The target is the protein component of bacterial ribonuclease P.

Target sequence: MLPRHERLRRRKDFLACYQEGKTYAQAHLVLYVRPQASGRRFGFVVGKKVGKAVVRNRVKRRLRAACRECLPNLSDGFDAVFVARKNAAEADYHQLLREMQSLFQSAKVWKVSAEP

Starting binder sequence: GPLVDEMFELIEEMTELVGEAMLIAKAGGPTALRQAQRVYRKFEKLARKFLRVAERTGDQDLIDFAQRIVAYFRGLFRDAFRQILQ

Predicted starting complex, target first:
Amino acid sequence: MLPRHERLRRRKDFLACYQEGKTYAQAHLVLYVRPQASGRRFGFVVGKKVGKAVVRNRVKRRLRAACRECLPNLSDGFDAVFVARKNAAEADYHQLLREMQSLFQSAKVWKVSAEP
Amino acid sequence: GPLVDEMFELIEEMTELVGEAMLIAKAGGPTALRQAQRVYRKFEKLARKFLRVAERTGDQDLIDFAQRIVAYFRGLFRDAFRQILQ
Repeated sequence: MLPRHERLRRRKDFLACYQEGKTYAQAHLVLYVRPQASGRRFGFVVGKKVGKAVVRNRVKRRLRAACRECLPNLSDGFDAVFVARKNAAEADYHQLLREMQSLFQSAKVWKVSAEP
Repeated sequence: GPLVDEMFELIEEMTELVGEAMLIAKAGGPTALRQAQRVYRKFEKLARKFLRVAERTGDQDLIDFAQRIVAYFRGLFRDAFRQILQ
């Protein structure tokens, strides 16, 4: 699970990401990224078009796990909302992880390896 | 409330269409313009409904938000069309 302080919880915070954020897309996911002064928070949206509740909960759980796996590679100072596309349940975990990594890279929040 | 819930559902639907348009533009090809135009027509139908639902809330902050997010999404579609036509 993501740390409590890194979870988007309020509807206003999701709305700010939609309105103010830049948007990036992959085959199964859309990402909104909004700059912030410090910290980082993540929201995961899996709509009814993805499937029934069991399917939506499974997809959301996979997205949270994939995001947790990415955390060590991410910079600071942004809020992010991932929106599952309607075909997201068709992707396996590793495909969702690869797409999430690509989205973070496109949004320029993936840390570049430090070189002396 | 139920009107705010409907607004969030509509944002999810519009987001799917925006994502679809962005991928169509990236892929390109001989049918890209026709495909993006179909996606845009679906988006506009939802955007107009979203604005109506926001007005029914009576909450000026939500009405202003809805207008701003629709304008932003329309910009994303403009960018997608520009990319297709390059």

All structures and binding effects here are model predictions, so experiments might show something different.

We begin with E9M, in the binder's first helix, and predicted binding is much weaker. The original glutamate forms a salt bridge with target K48, which uncharged methionine cannot do. Losing that pairing may be the cause, but the mutant complex is too uncertain for us to read its contacts. The starting binder remains the parent sequence, on which the next mutation is made.

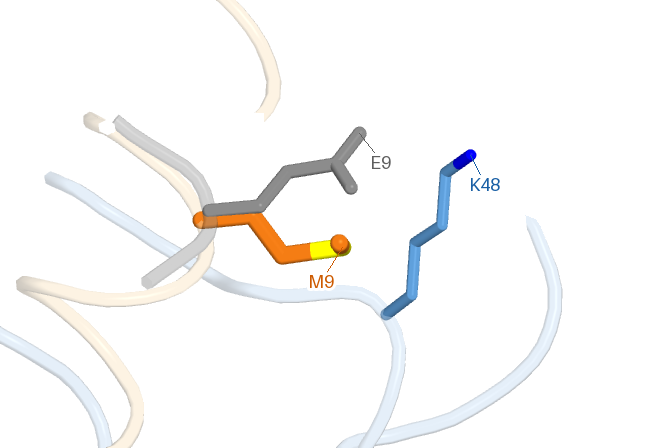
E9M beside target K48, with the old side chain in gray, the new one in orange and the target residue in blue. Here and below, any dashes link polar atoms that lie close in one sampled model; a bond that most other predictions lack is treated as absent in the text.

Further along that helix, G19Y makes predicted affinity fall sharply. The glycine only grazes target A25, V30 and R85, and with tyrosine the binder cannot be placed reliably. Perhaps the helix lies too close to the target here to admit a large ring. We keep the glycine.

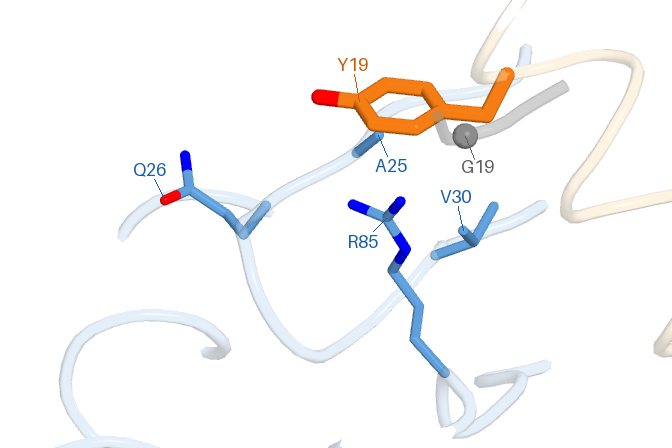
G19Y with target A25, Q26, V30 and R85.

The next step, E16D, is predicted to boost binding greatly. Both acids rest against target R85 and K86, form a salt bridge with R85 and hydrogen bond to the backbone of K86. Nearby, binder E9 gains packing against target K48, while binder E13 loses its salt bridge to target K49. Aspartate is one carbon shorter, so it may hold the same target loop with less flexibility or better spacing, though the contacts alone do not explain the size of the gain. E16D enters the parent sequence.

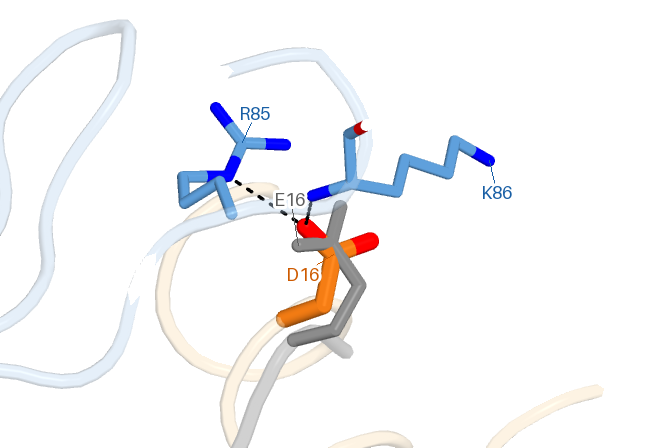
E16D with target R85 and K86.

At the same position, D16Q has a strongly negative predicted effect. Glutamine still touches target R85 and hydrogen bonds to the backbone of A84 and K86, but the salt bridge is gone. Binder E9 also stops packing against target K48, as binder E12 meets target G47. Taken with the previous step, this suggests that the site prefers a side chain both short and negatively charged. D16 stays.

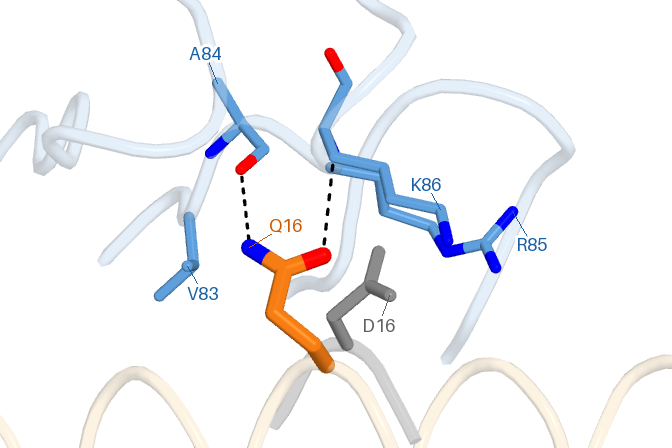
D16Q with target V83, A84, R85 and K86.

With L23A, toward the end of the first helix, predicted binding is far weaker. Leucine lies against target A25 and Q26, on a strand, whereas alanine just brushes target R85. Binder R68 also loses touch with target Q19. A methyl group is probably too small to cover that strand surface, and we retain leucine.

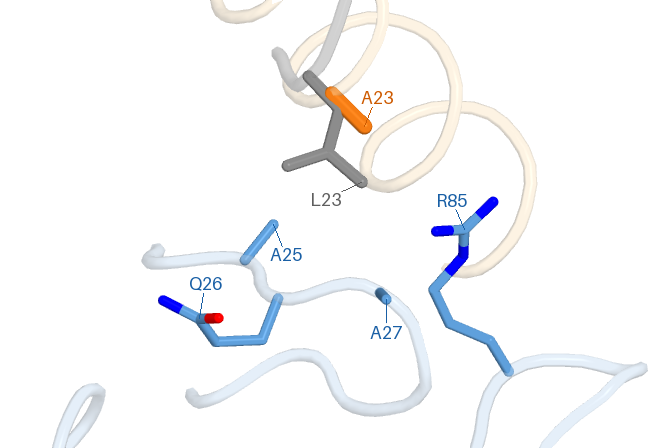
L23A with target A25, Q26, A27 and R85.

E12L leaves predicted affinity about where it was. The glutamate sits against target V45, and leucine reaches both V45 and V83, a reasonable match for a nonpolar side chain. Meanwhile, binder E9 trades its salt bridge with target K48 for a hydrogen bond to that residue's backbone. These changes may offset each other, and the parent sequence stands.

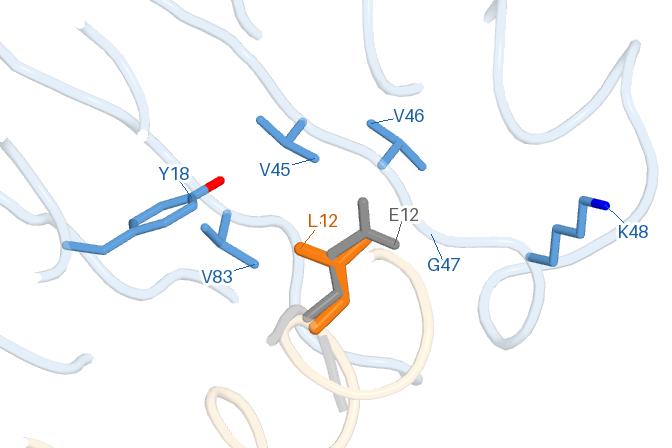
E12L with nearby target residues, including V45, K48 and V83.

Moving to the binder's third helix, Y72L is predicted to make little difference to binding. Tyrosine hydrogen bonds to target T23 and the backbone of G21. Leucine gives up those bonds and leans on target Q19, while binder L76 loses contact with target T23. The tyrosine's bonds therefore seem replaceable, but the mutation is not carried forward.

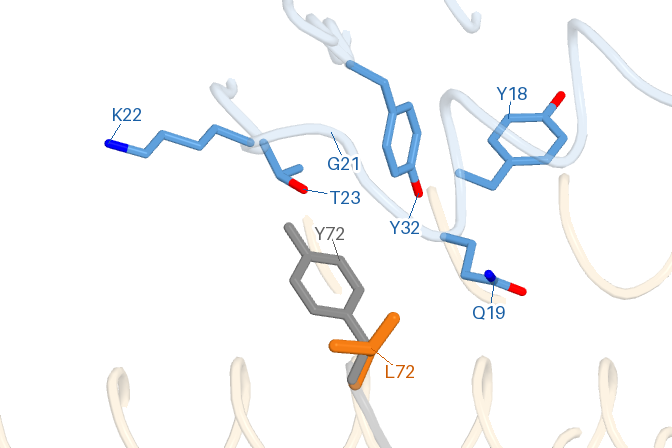
Y72L with nearby target residues, including Q19, G21 and T23.

Back in the first helix, T15I is predicted to diminish binding greatly. Threonine nestles against V30, Y32 and V83 on the target's strands and hydrogen bonds to Y32. Isoleucine keeps the packing and adds target Y18, but has no hydroxyl for the bond. Binder F65 and L76 also part from target Q19 and T23, respectively. The missing bond and extra bulk may both disturb the fit, so touching more of the target need not help. T15 is retained.

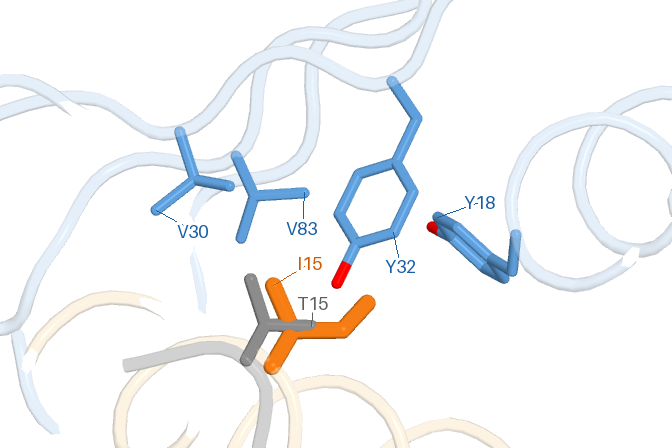
T15I with target Y18, V30, Y32 and V83.

For E12I, the predicted effect is roughly neutral. Isoleucine preserves the glutamate's contact with target V45 and adds G47. As with leucine, binder E9 exchanges its salt bridge to target K48 for a backbone hydrogen bond. A more hydrophobic side chain appears to offer no net benefit here, and the parent sequence keeps E12.

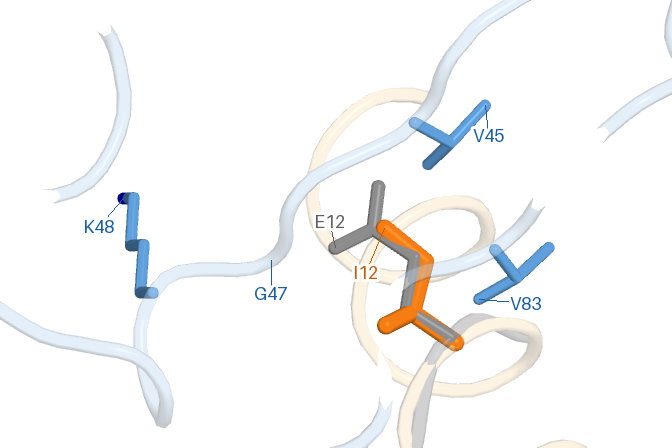
E12I with target V45, G47, K48 and V83.

One position earlier, I11Y makes predicted affinity fall steeply. Both side chains lie against target Y18. Tyrosine even adds a hydrogen bond to target Y32, and binder F65 gains contact with target Y18. These contacts do not account for the loss, although crowding or the cost of burying a hydroxyl could contribute. We stay with isoleucine.

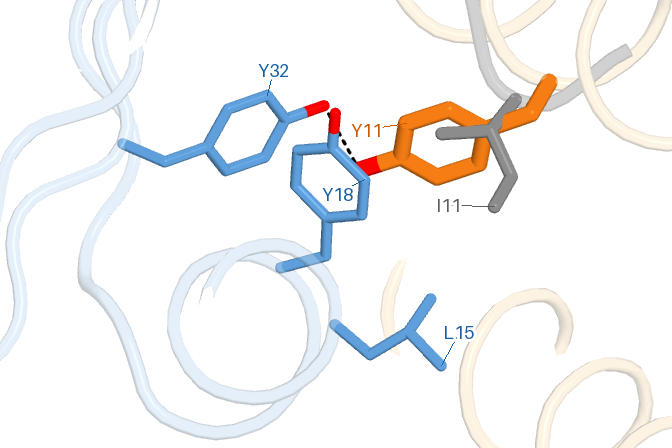
I11Y with target L15, Y18 and Y32.

After R68S, in the third helix, predicted binding is essentially unchanged. Arginine rests on target Q19, and the much smaller serine hydrogen bonds to it instead. Neither length nor positive charge seems essential at this position. The parent sequence stays as it is.

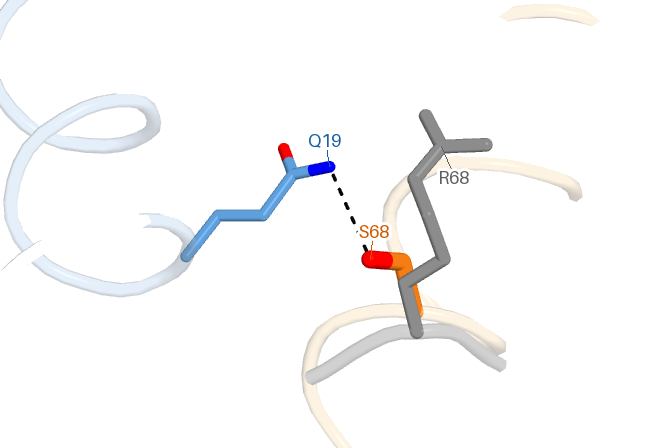
R68S with target Q19.

The step F8E, early in the first helix, also holds predicted affinity about level. Phenylalanine spreads across R11, L15 and Y18 on a target helix. Glutamate contacts only R11, but forms a salt bridge with it. The charge pairing plausibly compensates for the lost nonpolar contact, and we continue with F8.

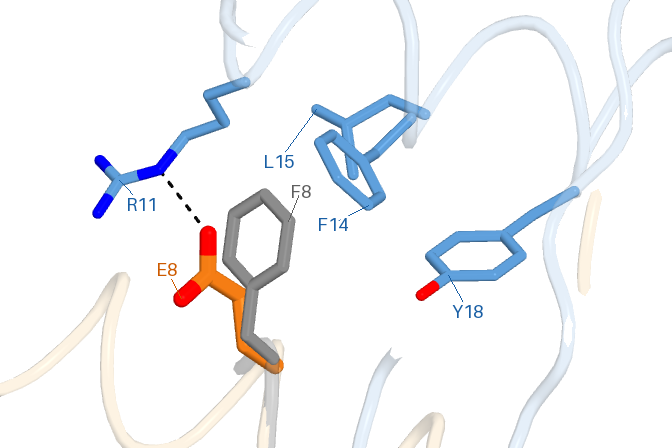
F8E with target R11, F14, L15 and Y18.

With F8N, predicted binding is weaker. Asparagine loses the ring's contacts with target L15 and Y18 and scarcely reaches R11. Short and neutral, it supplies neither the broad packing of phenylalanine nor the salt bridge of glutamate, which suggests that this position needs one or the other. Again F8 stays.

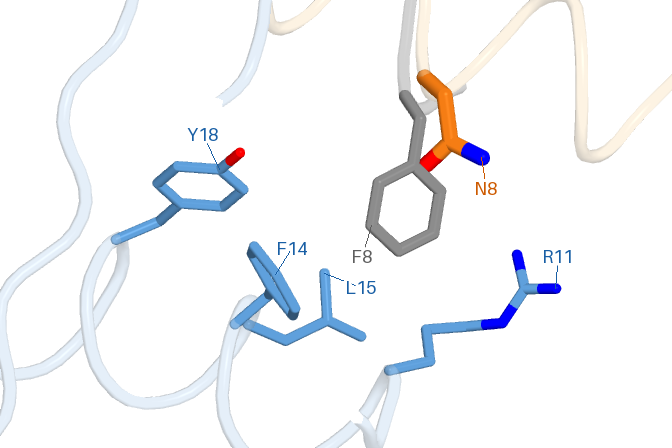
F8N with target R11, F14, L15 and Y18.

Returning to the third helix with I69L, we see predicted affinity rise. Both isoleucine and leucine sit against target Y18, so the contacts offer no clear explanation. Leucine branches farther from the backbone and generally suits helices better, which might let it settle more comfortably against the ring. I69L joins E16D in the parent sequence.

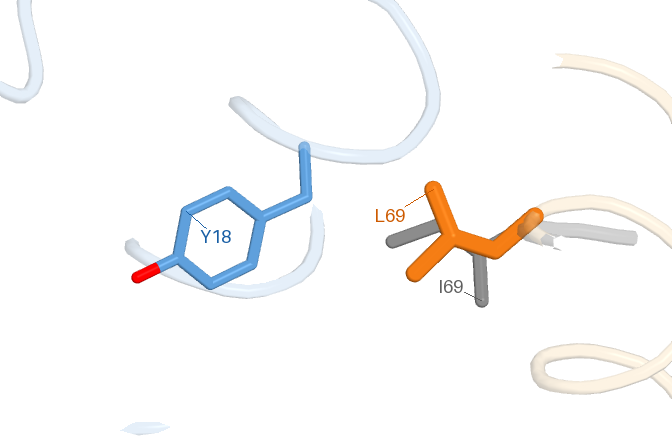
I69L with target Y18.

A helical turn away, Y72K has a positive predicted effect. In the current parent sequence, tyrosine hydrogen bonds to the backbone of target G21 and to both the backbone and side chain of T23. Lysine bonds to the backbone of target Y18 and G21 and lies along Q19. Its charged tip may suit the carbonyl oxygens exposed where the target helix ends, something leucine could not offer.

Elsewhere, binder E20 gains a salt bridge with target R85 and binder L69 gains a backbone hydrogen bond with target Q19, while binder V4 leaves target R11. The benefit may therefore extend beyond the lysine itself. Y72K is carried forward.

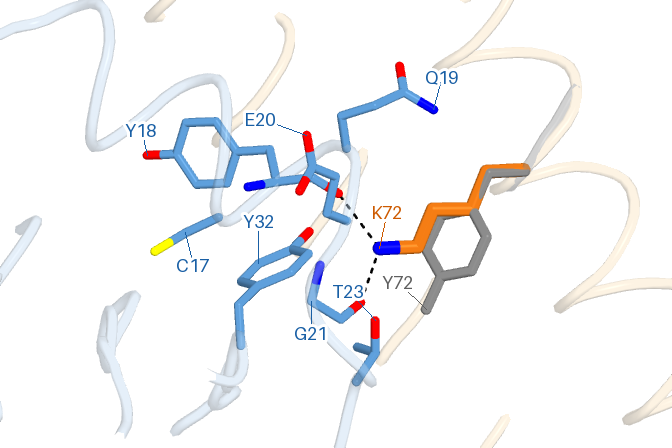
Y72K with nearby target residues, including Y18, Q19, G21 and T23.

F65Y, in the same helix, produces no appreciable change in predicted binding. Either ring contacts target L15 and Q19, and tyrosine adds a hydrogen bond to the backbone of L15. That bond may only repay the cost of taking the hydroxyl out of water. We keep phenylalanine.

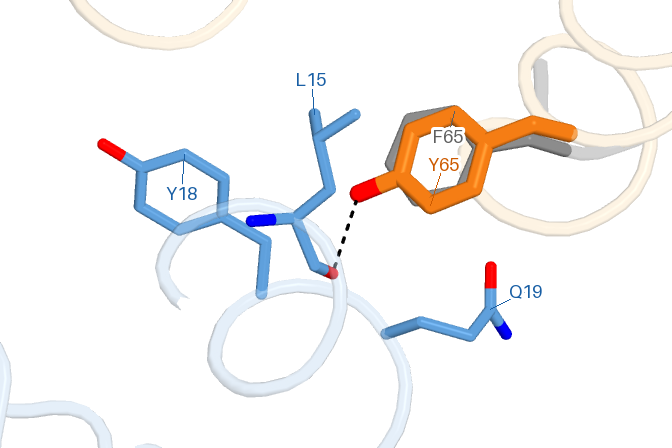
F65Y with target L15, Y18 and Q19.

Reversing a charge in the first helix with E12R leaves predicted affinity much the same. Arginine maintains the contact with target V45 and extends to V83. Binder E9 again swaps its salt bridge to target K48 for a backbone hydrogen bond, and now touches target G47. Binder V4 regains target R11, while binder L76 loses target T23. Position 12 seems largely indifferent to charge, and the mutation is set aside.

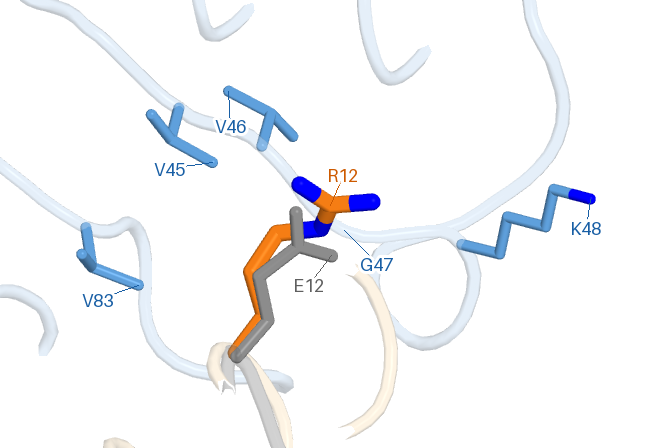
E12R with target V45, V46, G47, K48 and V83.

The best design overall is E16D+I69L+Y72K, with a confidently modelled interface and much stronger predicted binding than the starting binder.

Final binder sequence: GPLVDEMFELIEEMTDLVGEAMLIAKAGGPTALRQAQRVYRKFEKLARKFLRVAERTGDQDLIDFAQRLVAKFRGLFRDAFRQILQ

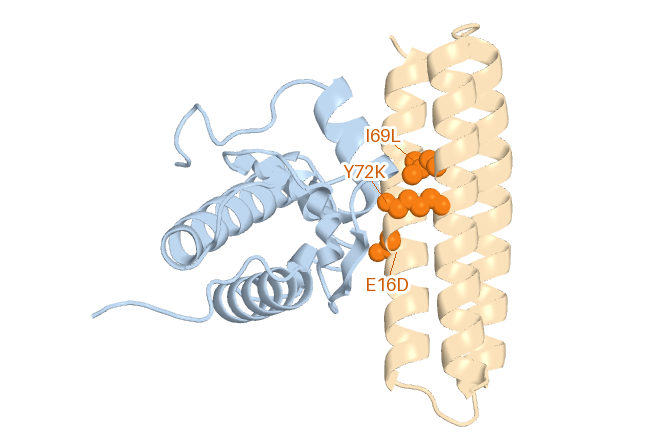
The whole final complex, with the target in pale blue, the binder in pale orange and the side chains that differ from the start as orange spheres.

So what does this target want from a binder? Along the first helix, the predictions favor acidic side chains facing its basic ones, above all a short aspartate at position 16 against target R85 and K86, along with glutamate at 9 for target K48. They also favor closely fitted packing: isoleucine at 11 against target Y18, threonine at 15 with its hydroxyl bonded to target Y32, glycine at 19, and leucine at 23 over target A25 and Q26. Position 8 can use either an aromatic ring or an acid that reaches target R11.

On the third helix, the predictions prefer leucine at 69 against target Y18 and lysine at 72 reaching the backbone at the end of the target helix. Binder positions 12, 65 and 68 tolerate the alternatives tried, without a clear gain. What the predictions discourage is removing the charge at 9 or 16, adding bulk at 11, 15 or 19, trimming the leucine at 23, or placing a short, neutral polar side chain at 8.